A binder at this site on the protein with UniProt accession Q9LMT1 must accommodate mixed chemistry: strands bearing both aliphatic and basic side chains lie beside helices rich in carboxylates. The binder here is a nanobody, numbered sequentially along its chain, as is the target. All structures and effects on binding are computed predictions, not laboratory measurements.

Target sequence: MLEKESDLTAMEKPNNKHAADSFSSEDLVSPVKKAKKSEEVSGGGEAVAAVGNREAEEDKPSFVSEEKKEFLVEADVAEDKGARHTMEDVWVVLPDASLDFPGTLRCAHFAIYDGHGGRLAAEFAKKHLHLNVLSAGLPRELLDVKVAKKAILEGFRKTDELLLQKSVSGGWQDGATAVCVWILDQKVFVANIGDAKAVLARSSTTNELGNHTEAGNPLKAIVLTREHKAIYPQERSRIQKSGGVISSNGRLQGRLEVSRAFGDRHFKKFGVSATPDIHAFELTERENFMILGCDGLWEVFGPSDAVGFVQKLLKEGLHVSTVSRRLVKEAVKERRCKDNCTAIVIVFKRV

Starting nanobody: QVQLVESGGGLVQAGGSLRLSCAASGFTFSSYAMGWYRQAPGKQRELVAAIYSKGSTRYGDFVKGRFTISRGNAKNTVYLQMNSLSVEDTAVYYCAAEVTTEDSETGWYYTEDYWGQGTQVTVSS

The predicted pose of the binder on its target:
Amino acid sequence: MLEKESDLTAMEKPNNKHAADSFSSEDLVSPVKKAKKSEEVSGGGEAVAAVGNREAEEDKPSFVSEEKKEFLVEADVAEDKGARHTMEDVWVVLPDASLDFPGTLRCAHFAIYDGHGGRLAAEFAKKHLHLNVLSAGLPRELLDVKVAKKAILEGFRKTDELLLQKSVSGGWQDGATAVCVWILDQKVFVANIGDAKAVLARSSTTNELGNHTEAGNPLKAIVLTREHKAIYPQERSRIQKSGGVISSNGRLQGRLEVSRAFGDRHFKKFGVSATPDIHAFELTERENFMILGCDGLWEVFGPSDAVGFVQKLLKEGLHVSTVSRRLVKEAVKERRCKDNCTAIVIVFKRV
Amino acid sequence: QVQLVESGGGLVQAGGSLRLSCAASGFTFSSYAMGWYRQAPGKQRELVAAIYSKGSTRYGDFVKGRFTISRGNAKNTVYLQMNSLSVEDTAVYYCAAEVTTEDSETGWYYTEDYWGQGTQVTVSS
């Protein structure tokens, strides 16, 4: 029986955005995401205030003269079916993601949903996840990392709950992985379920690399996401406790390779979870760009390889829209990626 | 402890063939891309071939179809079959992996490059 092809390739990308926002960079040292440290109003924010005047501790005087720097966020997406007849990747690019939740904090959102068994779960997540995160209390006025992470967690839970209800009534068996970014002011939150990946390109100090750079200094690739596959220890343990069987090919019940996803209704009872990993970091002058990609991209690019490819194009002065298209074209045309391939490039520019 | 151990190098006449092997340990081999690089005297190290976790391959321009990279995930081994060798292929050949490890303080996954000790390939005319 011939499969009916859904014509989703005609969807227009939202390329027109208004959303430049004005805030200076937080001087939080980017390698330290443990907000328990003293430099931000971390979980110890009251402890900071209780010190009365933190200027007694002293590593701050060297930064006192430096104001936060505003960052411009420019992003674009590219996609290609690869060798497949259908496109089951779905994406979101919202440089201004406030929707009906206005506030003083910049809010940007980017996501890739990699659908499997159809694109219905990925489309559902595109429509509902960000709204559910906003409705769950994503901060719009005063940034609080714990509140933001809690809103993201609840957004994922609610989205999957609603999707599973829709899947029952509609007979859907679709699932989708996700890699998502929210930018609130100068803080970046990365959340994932499944095997899509986010990679950060970050500059090094001259001493770490032992070379001065001019335009030639390589950026370090930092992977911000952990893959969720049934064979990995934490995931395997949850699945086995739920009565799931991981076959010799590494798949849950012989069918599902990922251990976390939206949807996949029939696998939820075997421990498939929509609970994301969430990481956060502060933007500084060291963070140059991020690459979000579905597993198709990363099957033909290592993280450092992709960062180097993108860095070269940005140094040539190419706009992010061209950069994202060239990255996906390289993956599909030159490197022969067989799967759907989608990439979002997010560039951080100091103004 | 990540370890990469090359074998199979040696002396071969022009037009001949060699097969290099690299045994890997200390990481989940099937999850990472593996590569072969080479360095001739006085030259920079250059990519010969890469193979990704699902089997996609990439070759340096100079290979021109003469070399084939493959992996045996059950044996944690990556191979380089080199055919039609010429004197210009004389170099030390290195096995490489880019492996990510979690920094427990940040939760970030830093990429690290690991290299074998190298194996000498010498092509005589």

Each variant derives from the incumbent, the best design so far, and mutations always refer to the binder.

Thr100Glu+Trp108Phe+Asp113Tyr alters CDR3, where Thr100 grazes target Val223, Trp108 rests against target Arg202, Ile222, Leu224 and Phe281, and Asp113 has no stable partner. Taken together, the mutations probably disfavor predicted binding, and they are dropped. In a shifted pose, Glu100 pairs with target Lys197, Phe108 exchanges target Arg202 for His279, and Tyr113 reaches target Ser22 and Phe23. These contacts do not explain the result.

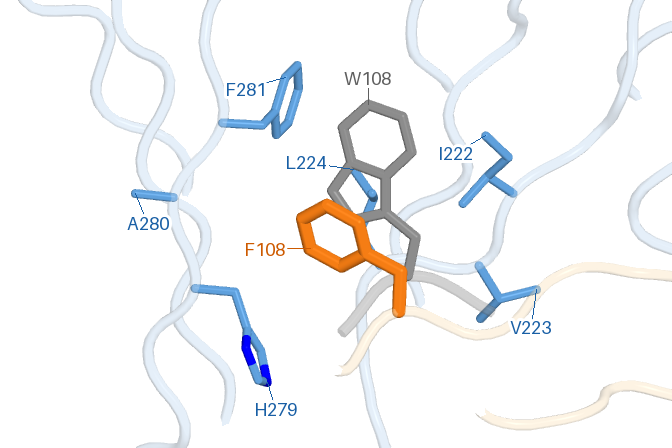
Trp108Phe near target Ile222, Leu224, His279 and Phe281, with the old binder overlaid on the new pose (old side chain gray, new orange, target residues blue). These views use one predicted model apiece and draw its polar contacts as dashes; the description keeps to bonds found in a majority of the models.

Ser31Arg+Thr101Val+Asp113Tyr replaces a CDR1 serine hydrogen-bonded to target Tyr232 and two unengaged CDR3 residues. In this variant, the binder's predicted hold is weaker. Arg31 pairs with target Glu12, and Val101 and Tyr113 also meet the target's N-terminal segment. Binder Tyr52, Lys54 and Trp108 lose target Phe301, Asp295 and Arg202, respectively, which may outweigh those gains.

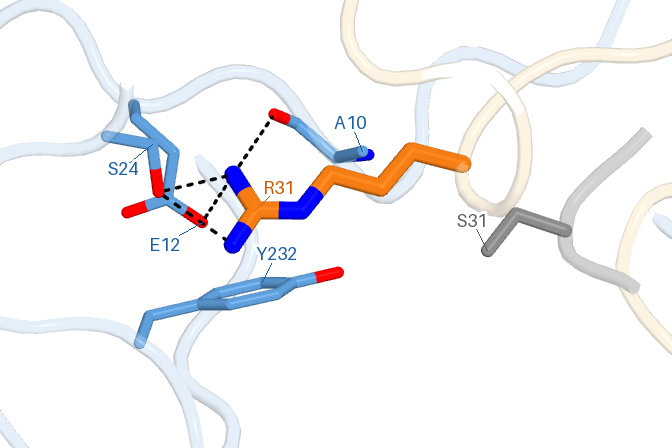
Ser31Arg with target Ala10, Glu12, Ser24 and Tyr232.

Ser31Arg+Ala50Tyr+Phe62Ser changes the same serine, plus CDR2 and framework residues lacking stable contacts. Computationally, this binder compares unfavorably with the incumbent. No reliable pose emerges to explain why.

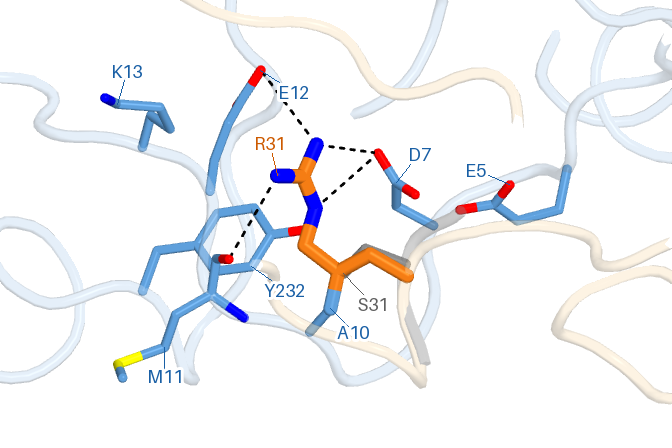
Ser31Arg with target Ala10, Glu12 and Tyr232.

Phe29Glu+Trp108Phe+Tyr109Trp changes an unengaged CDR1 residue, the tryptophan lying on target Ile222 and Leu224, and a tyrosine that contacts target Val223, Thr225 and Arg226. As a set, the mutations appear to favor predicted binding strongly, and the variant becomes the incumbent. In a different pose, Phe108 covers target Ile222, Leu224 and His279, while Trp109 meets target Pro14 and keeps the tyrosine's backbone hydrogen bond to Val223. Phenylalanine may suit this largely nonpolar patch, but it was also in the first variant and cannot take sole credit.

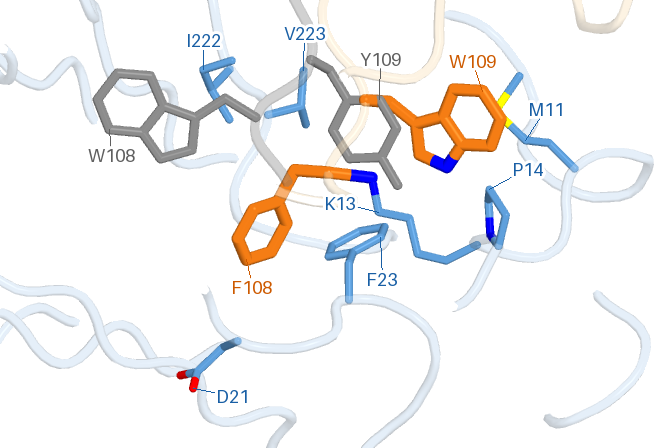
Trp108Phe and Tyr109Trp, overlaid in the new pose, with target Pro14, Ile222 and Val223.

Thr28Ile+Glu29Phe+Thr100Glu replaces two threonines without stable partners and a glutamate that only brushes target Ala10. The binder's predicted hold is far weaker. Glu100 forms salt bridges with target Lys197 and Arg226, but the pose shifts, separating binder Tyr32, Glu98 and Asp103 from target Pro303, Gly302 and Lys220. New salt bridges here and in CDR2 apparently fail to compensate.

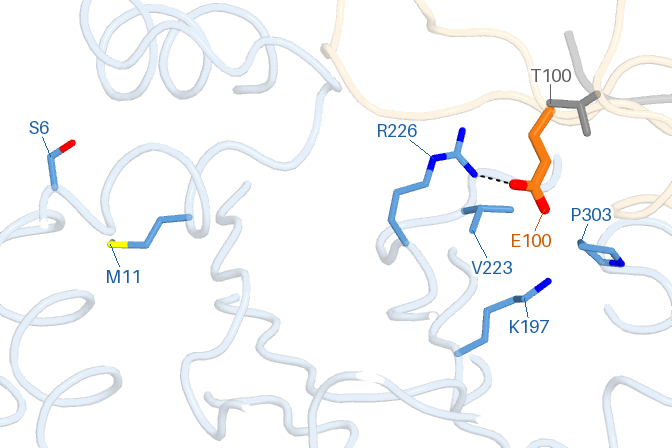
Thr100Glu with target Lys197, Val223 and Arg226.

Phe27Ser+Glu29Phe+Thr100Glu repeats two of those mutations and replaces Phe27, which has no lasting contact. Computationally, the binder fares far worse than the incumbent. Its placement is too uncertain to interpret.

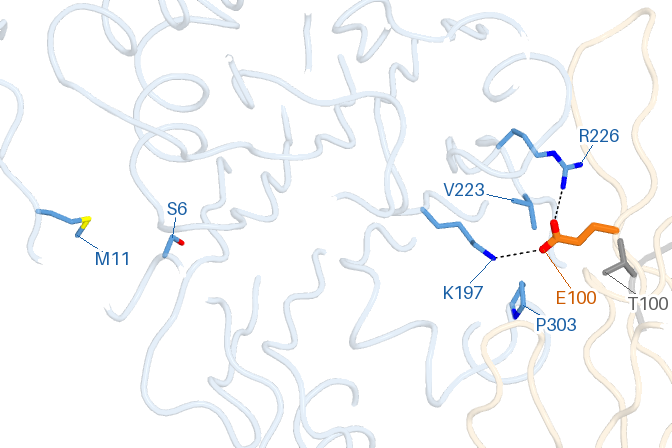
Thr100Glu with target Lys197, Arg226 and Pro303.

Phe27Ser+Thr28Ile+Thr100Glu alters three unengaged positions. Together, the mutations appear binding-neutral in the model and are not kept. Glu100 pairs with target Arg226 in a different pose. Comparison with the two preceding variants implicates Glu29Phe in their losses, although the sparse contacts of position 29 offer no mechanism.

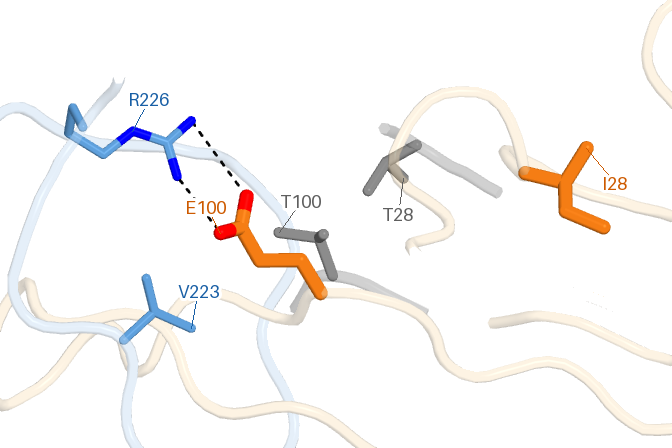
Thr100Glu and Thr28Ile, overlaid in the new pose, with target Val223 and Arg226.

Thr100Glu+Gly107Asn+Trp109Tyr+Asp113Tyr revises CDR3. Beforehand, Thr100 is free, Gly107 grazes target His18, Trp109 contacts target Pro14 and Val223, and Asp113 hydrogen-bonds to target Ser304. The predicted hold is slightly stronger, and all four mutations carry forward. The pose changes, with Glu100 pairing with target Arg226, Tyr109 keeping the backbone bond, Tyr113 resting on target Ser304 and Asn107 unengaged. The charge pair may contribute, though earlier variants formed it without benefit.

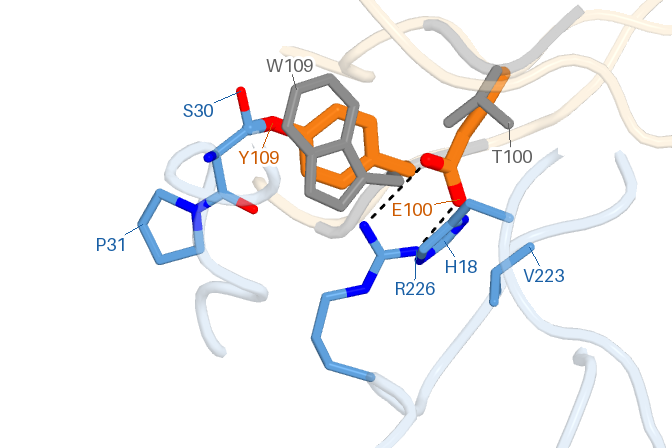
Trp109Tyr and Thr100Glu, overlaid in the new pose, with target His18, Val223 and Arg226.

Phe27Ser+Thr28Ile+Glu29Phe+Tyr109Trp changes three CDR1 residues without stable contacts and the tyrosine whose backbone pairs with target Val223. Collectively, they appear neutral for predicted binding, and the incumbent stands. Trp109 keeps that bond and lies against target Ala19, Val223 and Arg226, while the mutated CDR1 residues remain free. Phe29 is thus tolerated in at least one background.

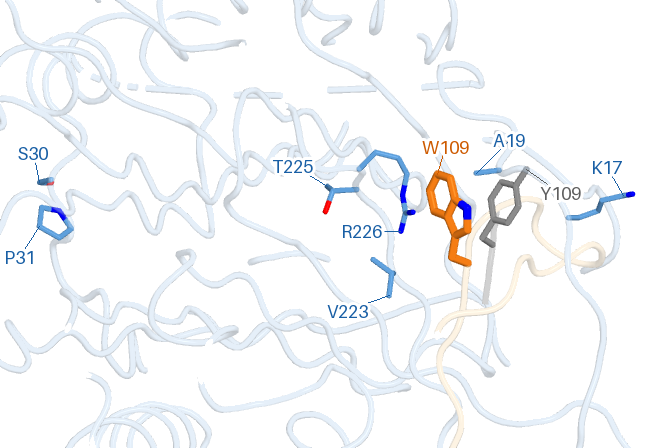
Tyr109Trp with target Ala19, Val223 and Arg226.

Glu29Phe+Thr101Val+Asn107Gly involves no residue in steady contact with the target. In this variant, the modelled hold is far weaker. The pose differs, yet among the new residues only Gly107 even brushes the target, at His279. An indirect effect on loop conformation is possible, but the contacts leave the loss unexplained.

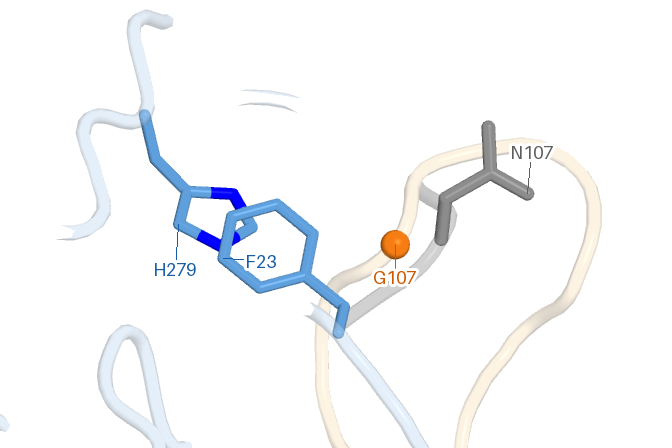
Asn107Gly, overlaid in the new pose, with target Phe23 and His279.

Ser104Glu+Tyr109Trp replaces a free CDR3 serine and the tyrosine bonded to target Val223. Computationally, it binds comparably to the incumbent, which stays. Glu104 finds no partner, while Trp109 spreads across target Lys17, His18, Ala19, Val223 and Arg226. Binder Tyr52 and Tyr110 lose their packing against target Glu299 and Ile222, possibly offsetting the gains.

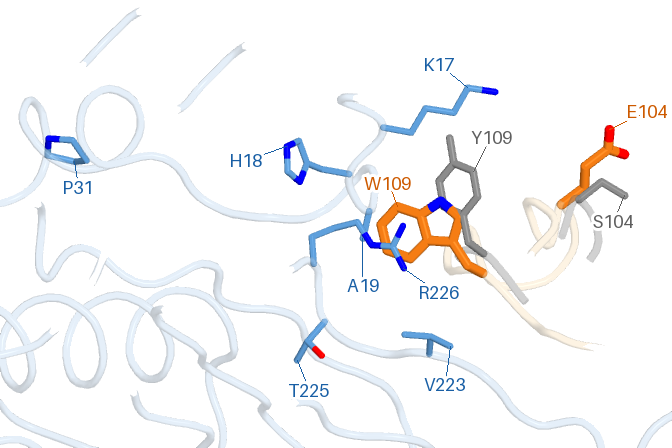
Tyr109Trp and Ser104Glu with target Lys17, His18, Ala19, Val223 and Arg226.

Thr28Ile+Tyr109Trp changes that tyrosine again, alongside the unengaged Thr28. The pair appears binding-neutral in the model and is set aside. Ile28 stays free, Trp109 contacts target Ala19, Phe23 and Arg226, and binder Tyr113 leaves target Ser304. The backbone bond to target Val223 persists, which may explain why either aromatic residue serves.

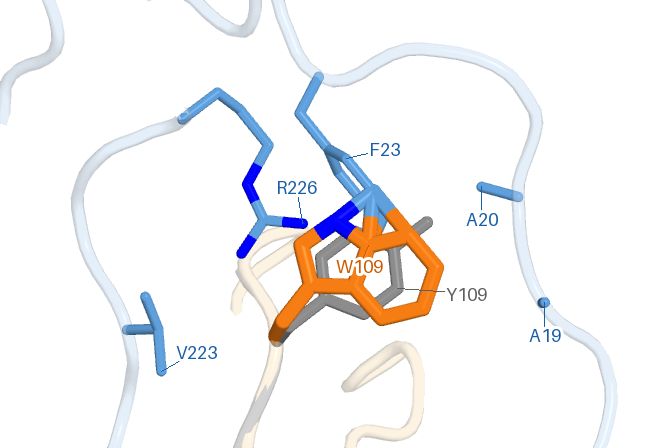
Tyr109Trp, overlaid in the new pose, with target Ala19, Phe23, Val223 and Arg226.

Thr28Ile alone replaces the same uncontacted threonine. The binder's predicted hold is essentially unchanged, and the incumbent remains. Ile28 only skims target Glu12. Alongside the preceding variant, this suggests that Tyr109Trp is itself roughly neutral.

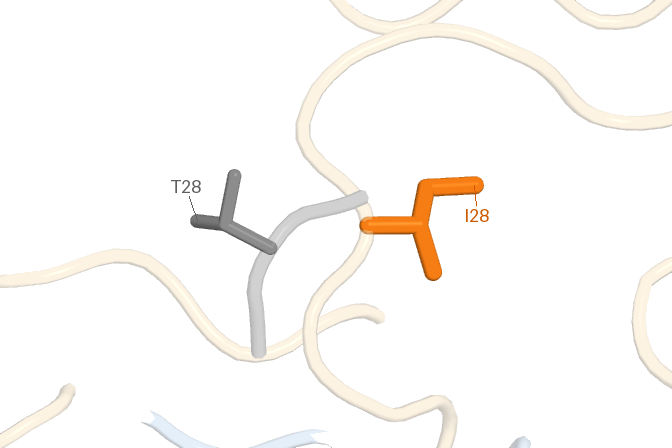
Thr28Ile, overlaid in the new pose, with no target residue close enough to draw.

Gly60Ala+Asn107Gly alters a framework residue and a CDR3 residue, neither with a stable partner. Computationally, this binder compares favorably with the incumbent and replaces it. Neither new residue engages the target, but the pose shifts and binder Tyr109 settles against target Arg226. The benefit is presumably conformational and cannot be assigned to either mutation.

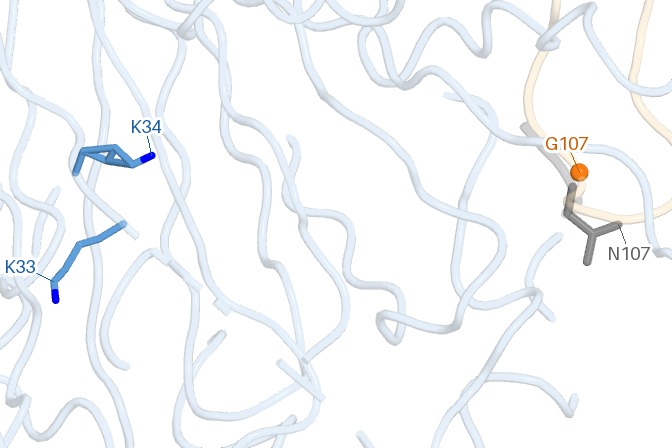
Asn107Gly with target Lys33 and Lys34.

The best design overall carries Phe29Glu+Gly60Ala+Thr100Glu+Trp108Phe+Asp113Tyr. It is predicted to bind far better than the starting nanobody, with a confidently modelled interface.

Final sequence: QVQLVESGGGLVQAGGSLRLSCAASGFTESSYAMGWYRQAPGKQRELVAAIYSKGSTRYADFVKGRFTISRGNAKNTVYLQMNSLSVEDTAVYYCAAEVETEDSETGFYYTEYYWGQGTQVTVSS

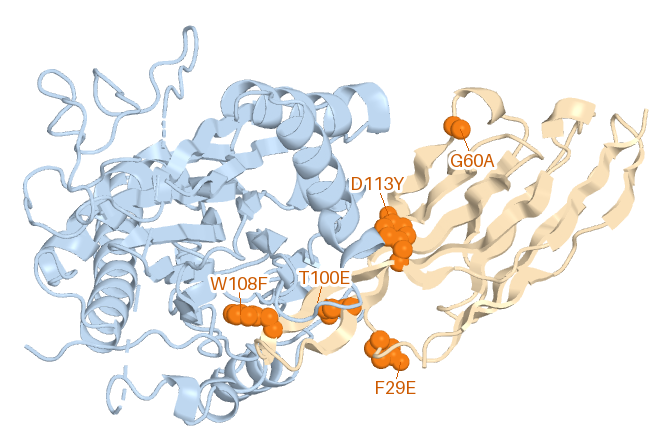
The final complex, with the target pale blue, the binder pale orange and side chains that differ from the start as orange spheres.

The predictions favor a CDR3 that runs along the target strand, with binder Tyr109 and Thr111 making backbone hydrogen bonds to target Val223 and Ala221. Aromatic side chains accompany this pairing: Phe108 on target Ile222, Leu224 and His279, tyrosine or tryptophan at 109, and Tyr110 on target Lys220 and Ile222. Binder carboxylates meet the surrounding positive charges, with Glu100 at target Arg226, Asp103 at Lys220, and Glu105 at Arg202 and Arg286. Toward the helices, binder Glu98, Thr111 and Tyr113 converge on target Ser304, Tyr32 rests on target Pro303, Tyr52 covers target Glu299 to Phe301, and Arg58 pairs with target Glu330. Many of these binder positions are never varied, so their preferences rest on modelled contacts alone.

Away from these contacts, the predictions favor keeping Glu29, and Ala60 together with Gly107. Arg31 and Val101 occur only in variants predicted to bind worse, though never alone, and Phe29 usually accompanies large losses. Extra contacts with the target's N-terminal segment bring no consistent predicted benefit and are best not traded for those on the strand and helices.